Side-chain changes in a nanobody directed at a Bacillales acyl-CoA thioesterase

The site on this acyl-CoA thioesterase from Bacillales poses a mixed chemical problem. A binder must satisfy the backbone hydrogen-bonding groups of an exposed strand, cover the nonpolar surface beside it and accommodate charged side chains on nearby helices and loops. All structures and binding effects described here are computed, not measured.

Target sequence: MGGMYVQTKIVTRYSESDALGHISNVSYLIYFEQARVDFILGTRIIGDIKDWPFVLASTHCDYKKQLHVNQNIVVKTFVKRIGLRSFTLGHQIFIEDTGELAAEGEGVIVHFDFVLQKSTPLTDEMIKRLKQSVVIEEETQTRQEIIS

Starting nanobody: DVQLVESGGGLVQPGGSLRLSCAASGFSISRYNLGWFRQAPGKEREFIGAIPVNPYVEYYAVSEKGRFTISRDNSKNTLYLQMNSLRPEDTAVYYCAAGRANLNLFNLPEEYDYWGQGTLVTVSS

Predicted complex (target, then binder):
Amino acid sequence: MGGMYVQTKIVTRYSESDALGHISNVSYLIYFEQARVDFILGTRIIGDIKDWPFVLASTHCDYKKQLHVNQNIVVKTFVKRIGLRSFTLGHQIFIEDTGELAAEGEGVIVHFDFVLQKSTPLTDEMIKRLKQSVVIEEETQTRQEIIS
Amino acid sequence: DVQLVESGGGLVQPGGSLRLSCAASGFSISRYNLGWFRQAPGKEREFIGAIPVNPYVEYYAVSEKGRFTISRDNSKNTLYLQMNSLRPEDTAVYYCAAGRANLNLFNLPEEYDYWGQGTLVTVSS
Repeated sequence: MGGMYVQTKIVTRYSESDALGHISNVSYLIYFEQARVDFILGTRIIGDIKDWPFVLASTHCDYKKQLHVNQNIVVKTFVKRIGLRSFTLGHQIFIEDTGELAAEGEGVIVHFDFVLQKSTPLTDEMIKRLKQSVVIEEETQTRQEIIS
Repeated sequence: DVQLVESGGGLVQPGGSLRLSCAASGFSISRYNLGWFRQAPGKEREFIGAIPVNPYVEYYAVSEKGRFTISRDNSKNTLYLQMNSLRPEDTAVYYCAAGRANLNLFNLPEEYDYWGQGTLVTVSS
């Protein structure tokens, strides 16, 4: 049984446009941020947003297509990697009515102890929830014979 | 009191499309988390996707890679499953389900309180 991904539905807003009449590049990162929050809360990795124990260590966005004001988009979010103290979420922005990929990227999220100001291991519960959301390739990897 | 009735199943050729409907009665679909599942012969019930009470977030099984889309029409109190690019392995009985607002995980059948009786989809030449 494969994993689960989350889709966040967004209608782009006039205030998110730039002087050129297109959605600004910074706004794409805001869409990633909303999708990240939806993923973490919706998958029950934490119980309450007021107890947010994460910091974003890095993020990037590869821009594929321009977005326009008042456009329906969908941000697909899934787990790419699970580390000891961190995990990586993948994000893809699709234009809803055409299915075209407008952007993709990821964010590295670190479990953080704000009192000690340092990273801390993911809890067993966090790992359990993340594993239920890992993208599992449907296409078989080329099976390599195990010689042992 | 609460009832879910699936319809729209049938025989379809590989590569075809089909839209399933799930008519709800006895409650407003806007107040429930809604899910689609399927069960192929001899297999466990498999998650397809869900729309929570919050309509701006949707959950989908990774295995279908965007071929399936869940939607709702509150005016008709009906949940839909649009299935595209159908394959023989999509042959199964398809079920809709409804659960209360405090679901722990949307992909677990035990989180859902109400189930339809199912509609058969056969994908074959």

Numbering runs sequentially along each chain, not by an antibody scheme. In the starting model, binder Tyr56, Glu58, Tyr60 and Val62 pair backbone to backbone with target Lys9, Gln7, Tyr5 and Gly3, respectively, while CDR3 reaches target Arg44 and Arg129. Each mutant is built on and compared with the reference, the best design so far, which is initially the starting nanobody.

Mutant 1 combines Y56F in CDR2 with L105K in CDR3, and computed binding goes down sharply. Binder Tyr56 bonds to target Lys9 through its backbone, which phenylalanine retains, whereas Leu105 grazes target Thr43, Arg129 and Gln132. A lysine near that arginine may be repelled, but the mutant cannot be placed reliably enough to tell.

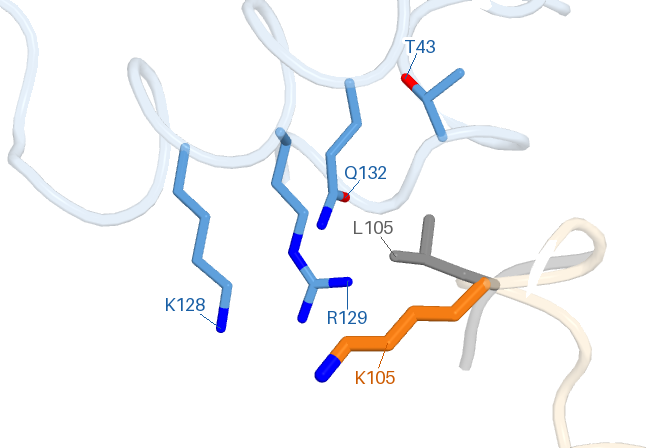
L105K overlaid on the reference pose near target Thr43, Lys128, Arg129 and Gln132, with the old side chain gray, the new one orange and target residues blue. Only one of the repeated predictions is pictured each time, with dashes for its possible hydrogen bonds; the description keeps to bonds found in a majority of the models.

Mutant 2, Y56D with N104P, is predicted to impair binding severely. Binder Asn104 hydrogen-bonds to target Arg129, and proline both lacks a polar side chain and restricts the loop. Aspartate meanwhile removes the aromatic ring beside target Lys9. Either could explain why no dependable complex emerges.

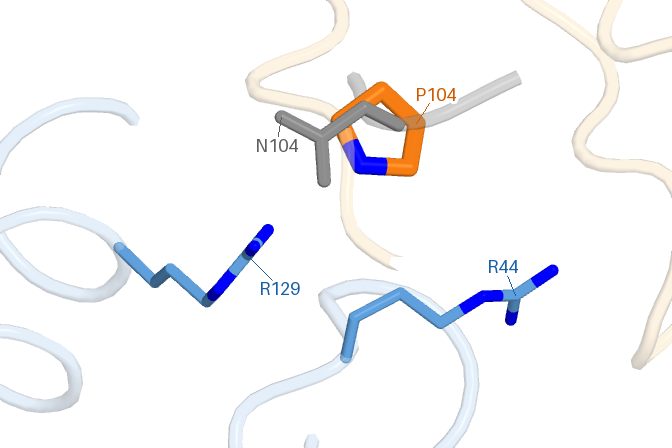
N104P with target Arg44 and Arg129.

Mutant 3 carries Y56F, Y59D, L103N and N104E, and comes out far behind in the prediction. In the reference, binder Tyr59 rests against target Met4, Val6 and Gly42, and binder Leu103 and Asn104 bond to target Arg44 and Arg129. Burying aspartate on the nonpolar patch is plausibly costly, although the new contacts are uncertain and no change is isolated.

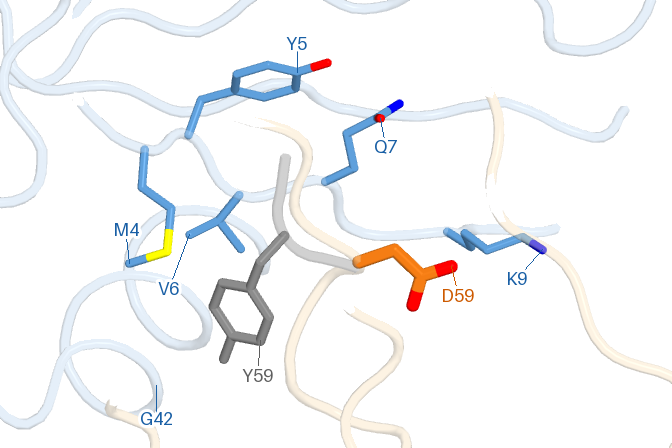
Y59D overlaid on the reference pose, with target Met4 to Gln7, Lys9 and Gly42.

With Y56E and E58S, in mutant 4, computed binding goes down steeply. Besides its backbone bond to target Gln7, binder Glu58 lies against target Lys9 and forms a salt bridge with it. Serine is short and neutral, and a glutamate at position 56 apparently does not compensate. The resulting geometry is unresolved.

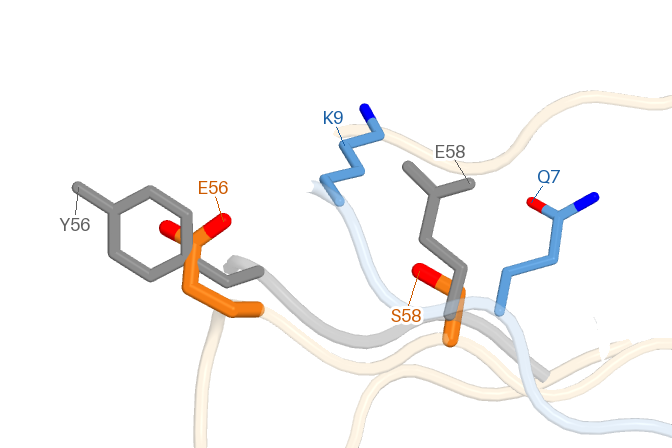
E58S and Y56E with target Gln7 and Lys9.

Mutant 5 introduces Y56W, E58S, Y59T and L103Y, and is predicted to impair binding greatly. No trustworthy arrangement is found. Binder Leu103 holds target Arg44 by a backbone bond that tyrosine could keep, so likelier causes are the loss of the charge facing target Lys9 and of the ring covering target Met4 and Val6.

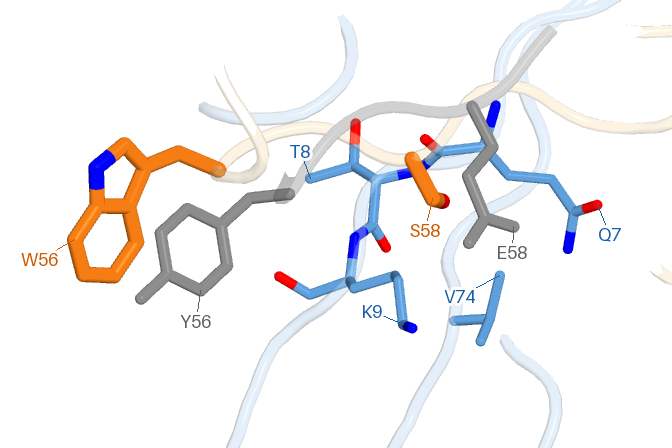
Y56W and E58S overlaid on the reference pose, with target Gln7, Thr8, Lys9 and Val74.

V57S and E58N put mutant 6 far behind in the prediction. Binder Val57 sits against target Asp38, and its branched side chain favors an extended backbone. Serine offers less surface and less strand preference, while asparagine removes the charge next to target Lys9. The strand pairing may suffer, though the model is too uncertain to show it.

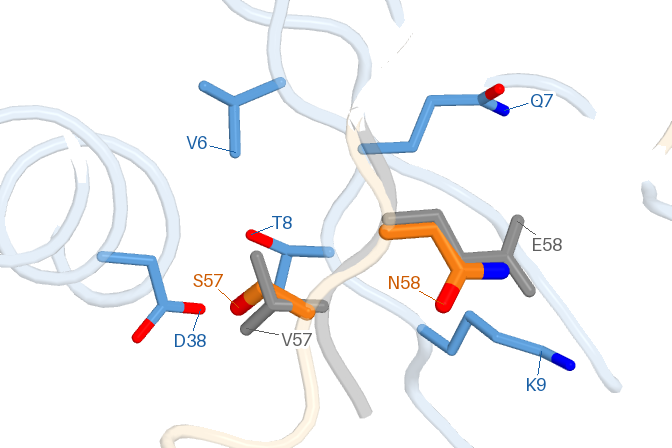
E58N and V57S overlaid on the reference pose, with target Val6 to Lys9 and Asp38.

Mutant 7 has P55Q, Y59Q, F106Y and N107G, and its computed binding goes down by a wide margin. Binder Pro55 and Phe106 only brush target Lys9 and Gly42, respectively, whereas binder Tyr59 and Asn107 both lean on target Met4. Uncovering that methionine and loosening two loops are possible causes, but there is no credible complex to inspect.

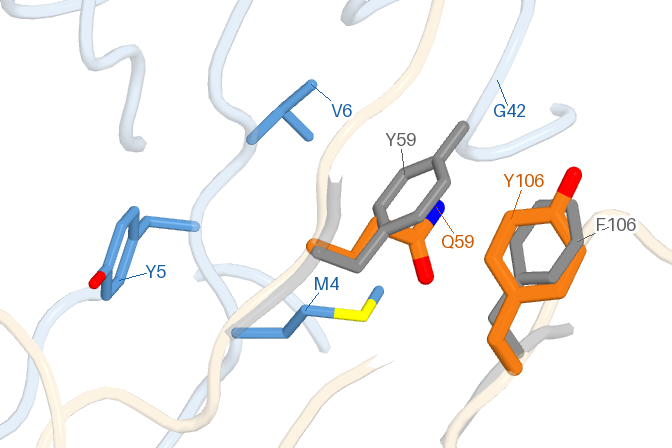
Y59Q and F106Y overlaid on the reference pose, with target Met4, Tyr5, Val6 and Gly42.

Mutant 8 pairs Y56W with N104S and comes out about level in the prediction. Binder Trp56 keeps the backbone bond to target Lys9 and lays its larger ring against that residue and target Val11. Binder Ser104 gives up the hydrogen bond to target Arg129 and merely skims Arg44, and binder Glu58 no longer packs against target Lys9. Gains and losses may cancel. Neither original side chain appears indispensable, but the changes are not carried forward.

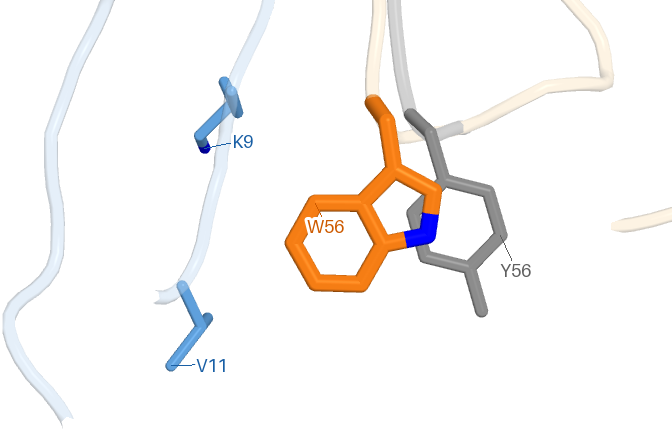
Y56W with target Lys9 and Val11.

In mutant 9, N104Y and F106L are predicted to impair binding strongly. A bulky ring replaces the small amide bonded to target Arg129, and the aromatic group near target Gly42 is removed. The nanobody has no well-defined placement even though CDR2 is untouched, which suggests that CDR3 also helps to position it.

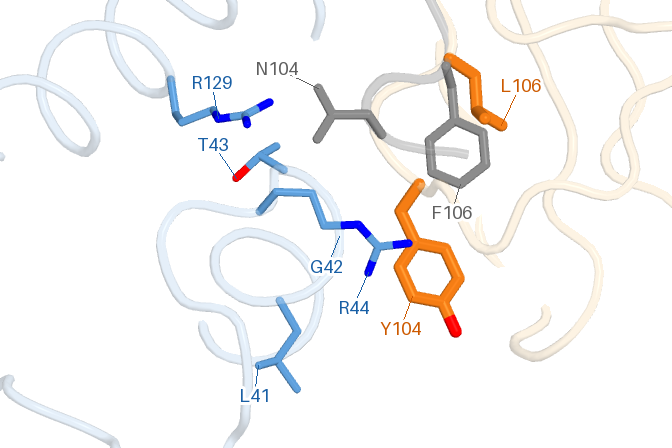
N104Y and F106L overlaid on the reference pose, with target Leu41 to Arg44 and Arg129.

Mutant 10, with P55Q, Y59N, N104E and N107L, comes out far behind in the prediction. Its contacts cannot be assigned with confidence. A small polar residue again replaces the ring over target Met4, Val6 and Gly42, and any benefit of a more hydrophobic binder residue 107 near that methionine seems insufficient.

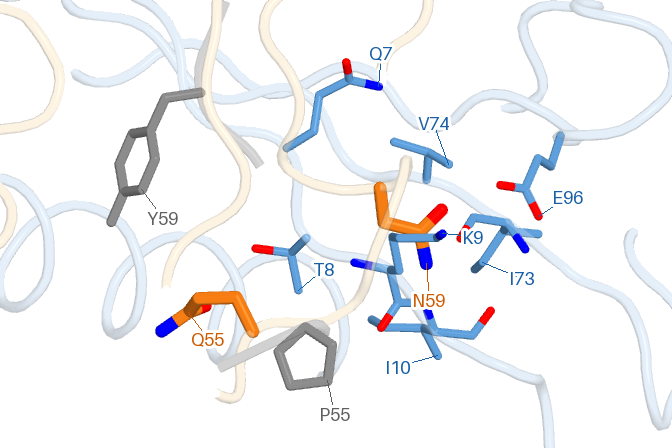
Y59N and P55Q overlaid on the reference pose, with target Gln7 to Ile10, Ile73, Val74 and Glu96.

For mutant 11, bearing E58G, Y59K, N104E and F106S, computed binding goes down heavily. The changes remove the salt bridge to target Lys9 and two aromatic rings near target Gly42, and put flexible glycine in the pairing strand. Any of these could contribute, and no reliable structure distinguishes them.

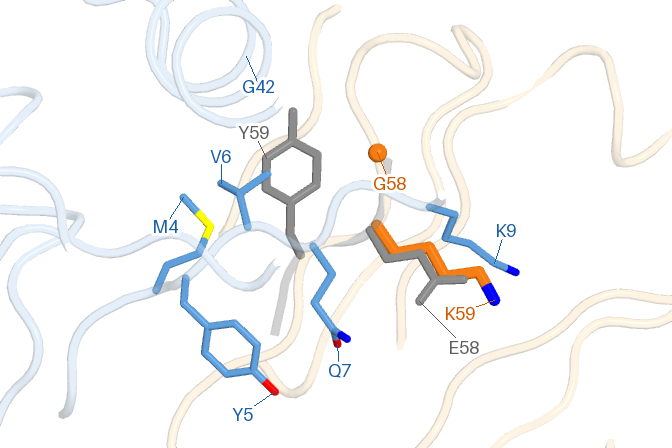
Y59K and E58G overlaid on the reference pose, with target Met4 to Gln7, Lys9 and Gly42.

Mutant 12 makes the changes P55L and V57Y, which are predicted to impair binding severely. Tyrosine may be too large for the space that binder Val57 fills beside target Asp38, and losing proline may relax the CDR2 turn. Both ideas remain inferences, since the binding mode is undetermined.

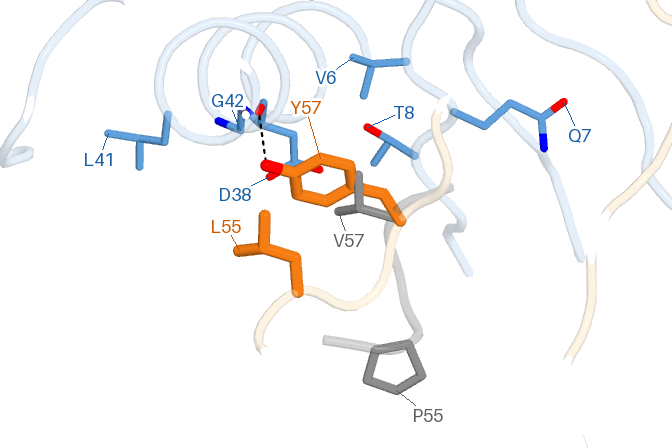
V57Y and P55L with target Val6 to Thr8, Asp38, Leu41 and Gly42.

P55M with E58D leaves mutant 13 behind in the prediction. Aspartate preserves the charge facing target Lys9, which may be why the setback is smaller than for the other mutants altered at position 58. It is shorter than glutamate and less suited to a strand, however, and the loss of binder Pro55 could also matter. The docking is again uncertain, and the starting nanobody remains the reference.

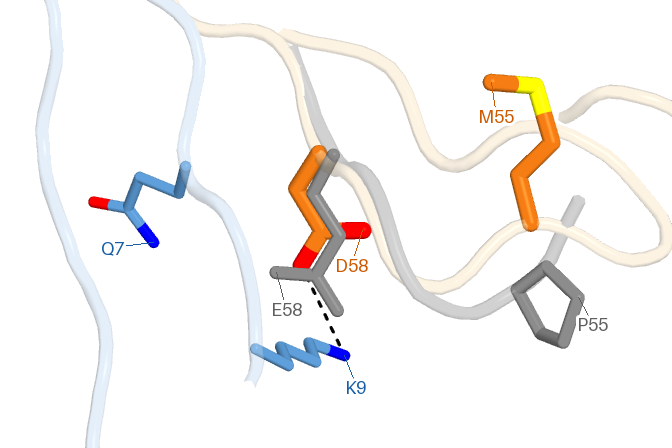
E58D and P55M with target Gln7 and Lys9.

Mutant 14 combines V57I, Y59W, N104D and F106W, and computed binding goes up. Binder Trp59 keeps the contacts with target Met4, Val6 and Gly42 and extends to Tyr5, Phe39 and Thr43, suggesting that the patch has room for a broader ring. Where binder Phe106 only brushed target Gly42, Trp106 hydrogen-bonds to its backbone, as an indole NH can and a phenyl ring cannot.

Binder Ile57 stays against target Asp38, and binder Asp104 makes a backbone hydrogen bond with target Arg129 while bringing a complementary charge near it. Binder Glu58 loses its packing against target Lys9. The tryptophans offer the most visible explanation, but no change is tested alone. All four are carried into the new reference.

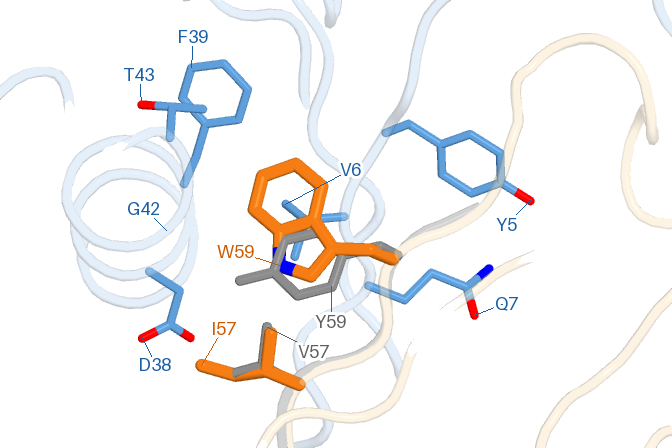
Y59W and V57I with target Tyr5 to Gln7, Asp38, Phe39, Gly42 and Thr43.

Mutant 15 adds S28T in CDR1 and L108S in CDR3, and is predicted to improve binding. Binder residue 28 makes no persistent target contact before or after, and Ser108 gives up the glancing contact of leucine with target Met1. The interface shifts elsewhere: binder Asn33 and Glu58 gain hydrogen bonds to target Arg44 and Gln7, respectively, and binder Ile57 reaches target Val6. Target Lys9 loses its backbone bond and packing with binder Tyr56 and its salt bridge with binder Glu58. Contacts at the changed positions do not explain the gain. Both changes are kept.

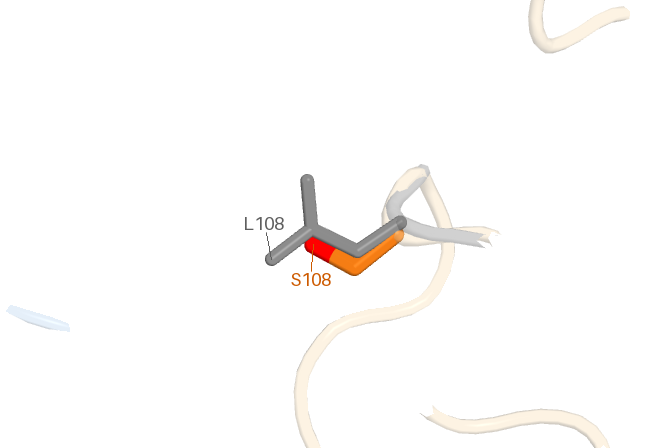
L108S with the earlier binder overlaid on the mutant's pose and no target residue near enough to draw.

Mutant 15 is the best design overall. With S28T, V57I, Y59W, N104D, F106W and L108S, it comes out far ahead of the start in the prediction, and its interface is modelled with moderate confidence.

Final nanobody: DVQLVESGGGLVQPGGSLRLSCAASGFTISRYNLGWFRQAPGKEREFIGAIPVNPYIEWYAVSEKGRFTISRDNSKNTLYLQMNSLRPEDTAVYYCAAGRANLDLWNSPEEYDYWGQGTLVTVSS

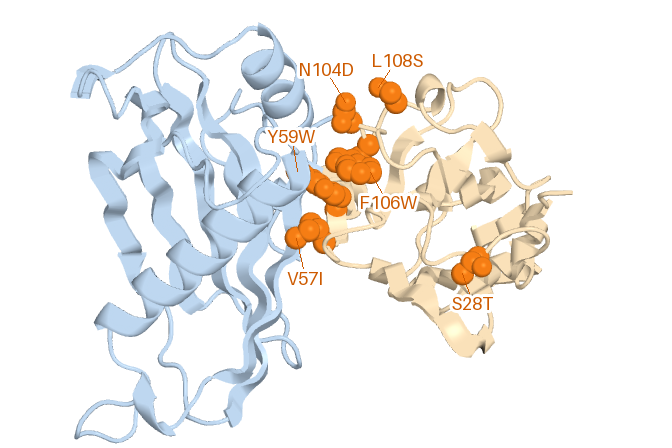
The final complex, with the target pale blue, the binder pale orange and side chains that differ from the start as orange spheres.

The predictions favor a binder that pairs with the target's exposed strand, through the backbones of binder Glu58, Tyr60 and Val62, and covers the adjoining surface. Binder position 59 suits a large aromatic side chain spanning target Met4, Val6, Phe39 and Gly42, and position 57 a medium, branched aliphatic one. Glutamate is favored at 58, although its salt bridge to target Lys9 is dispensable. In CDR3, the favored design has tryptophan at 106, lying against target Met4 and Arg44 and bonding to Gly42, and aspartate at 104, forming a salt bridge with target Arg129 despite the nearby Glu125. Target Arg44 is held by binder Asn33 and by backbone hydrogen bonds involving binder Asn54, Ala101 and Leu103.

The predictions disfavor nonaromatic polar or charged residues at binder position 59, replacement of Glu58 or Pro55, serine or tyrosine at 57, and proline, glutamate or tyrosine at 104. Because every mutant carries several changes, these preferences are inferred from combinations.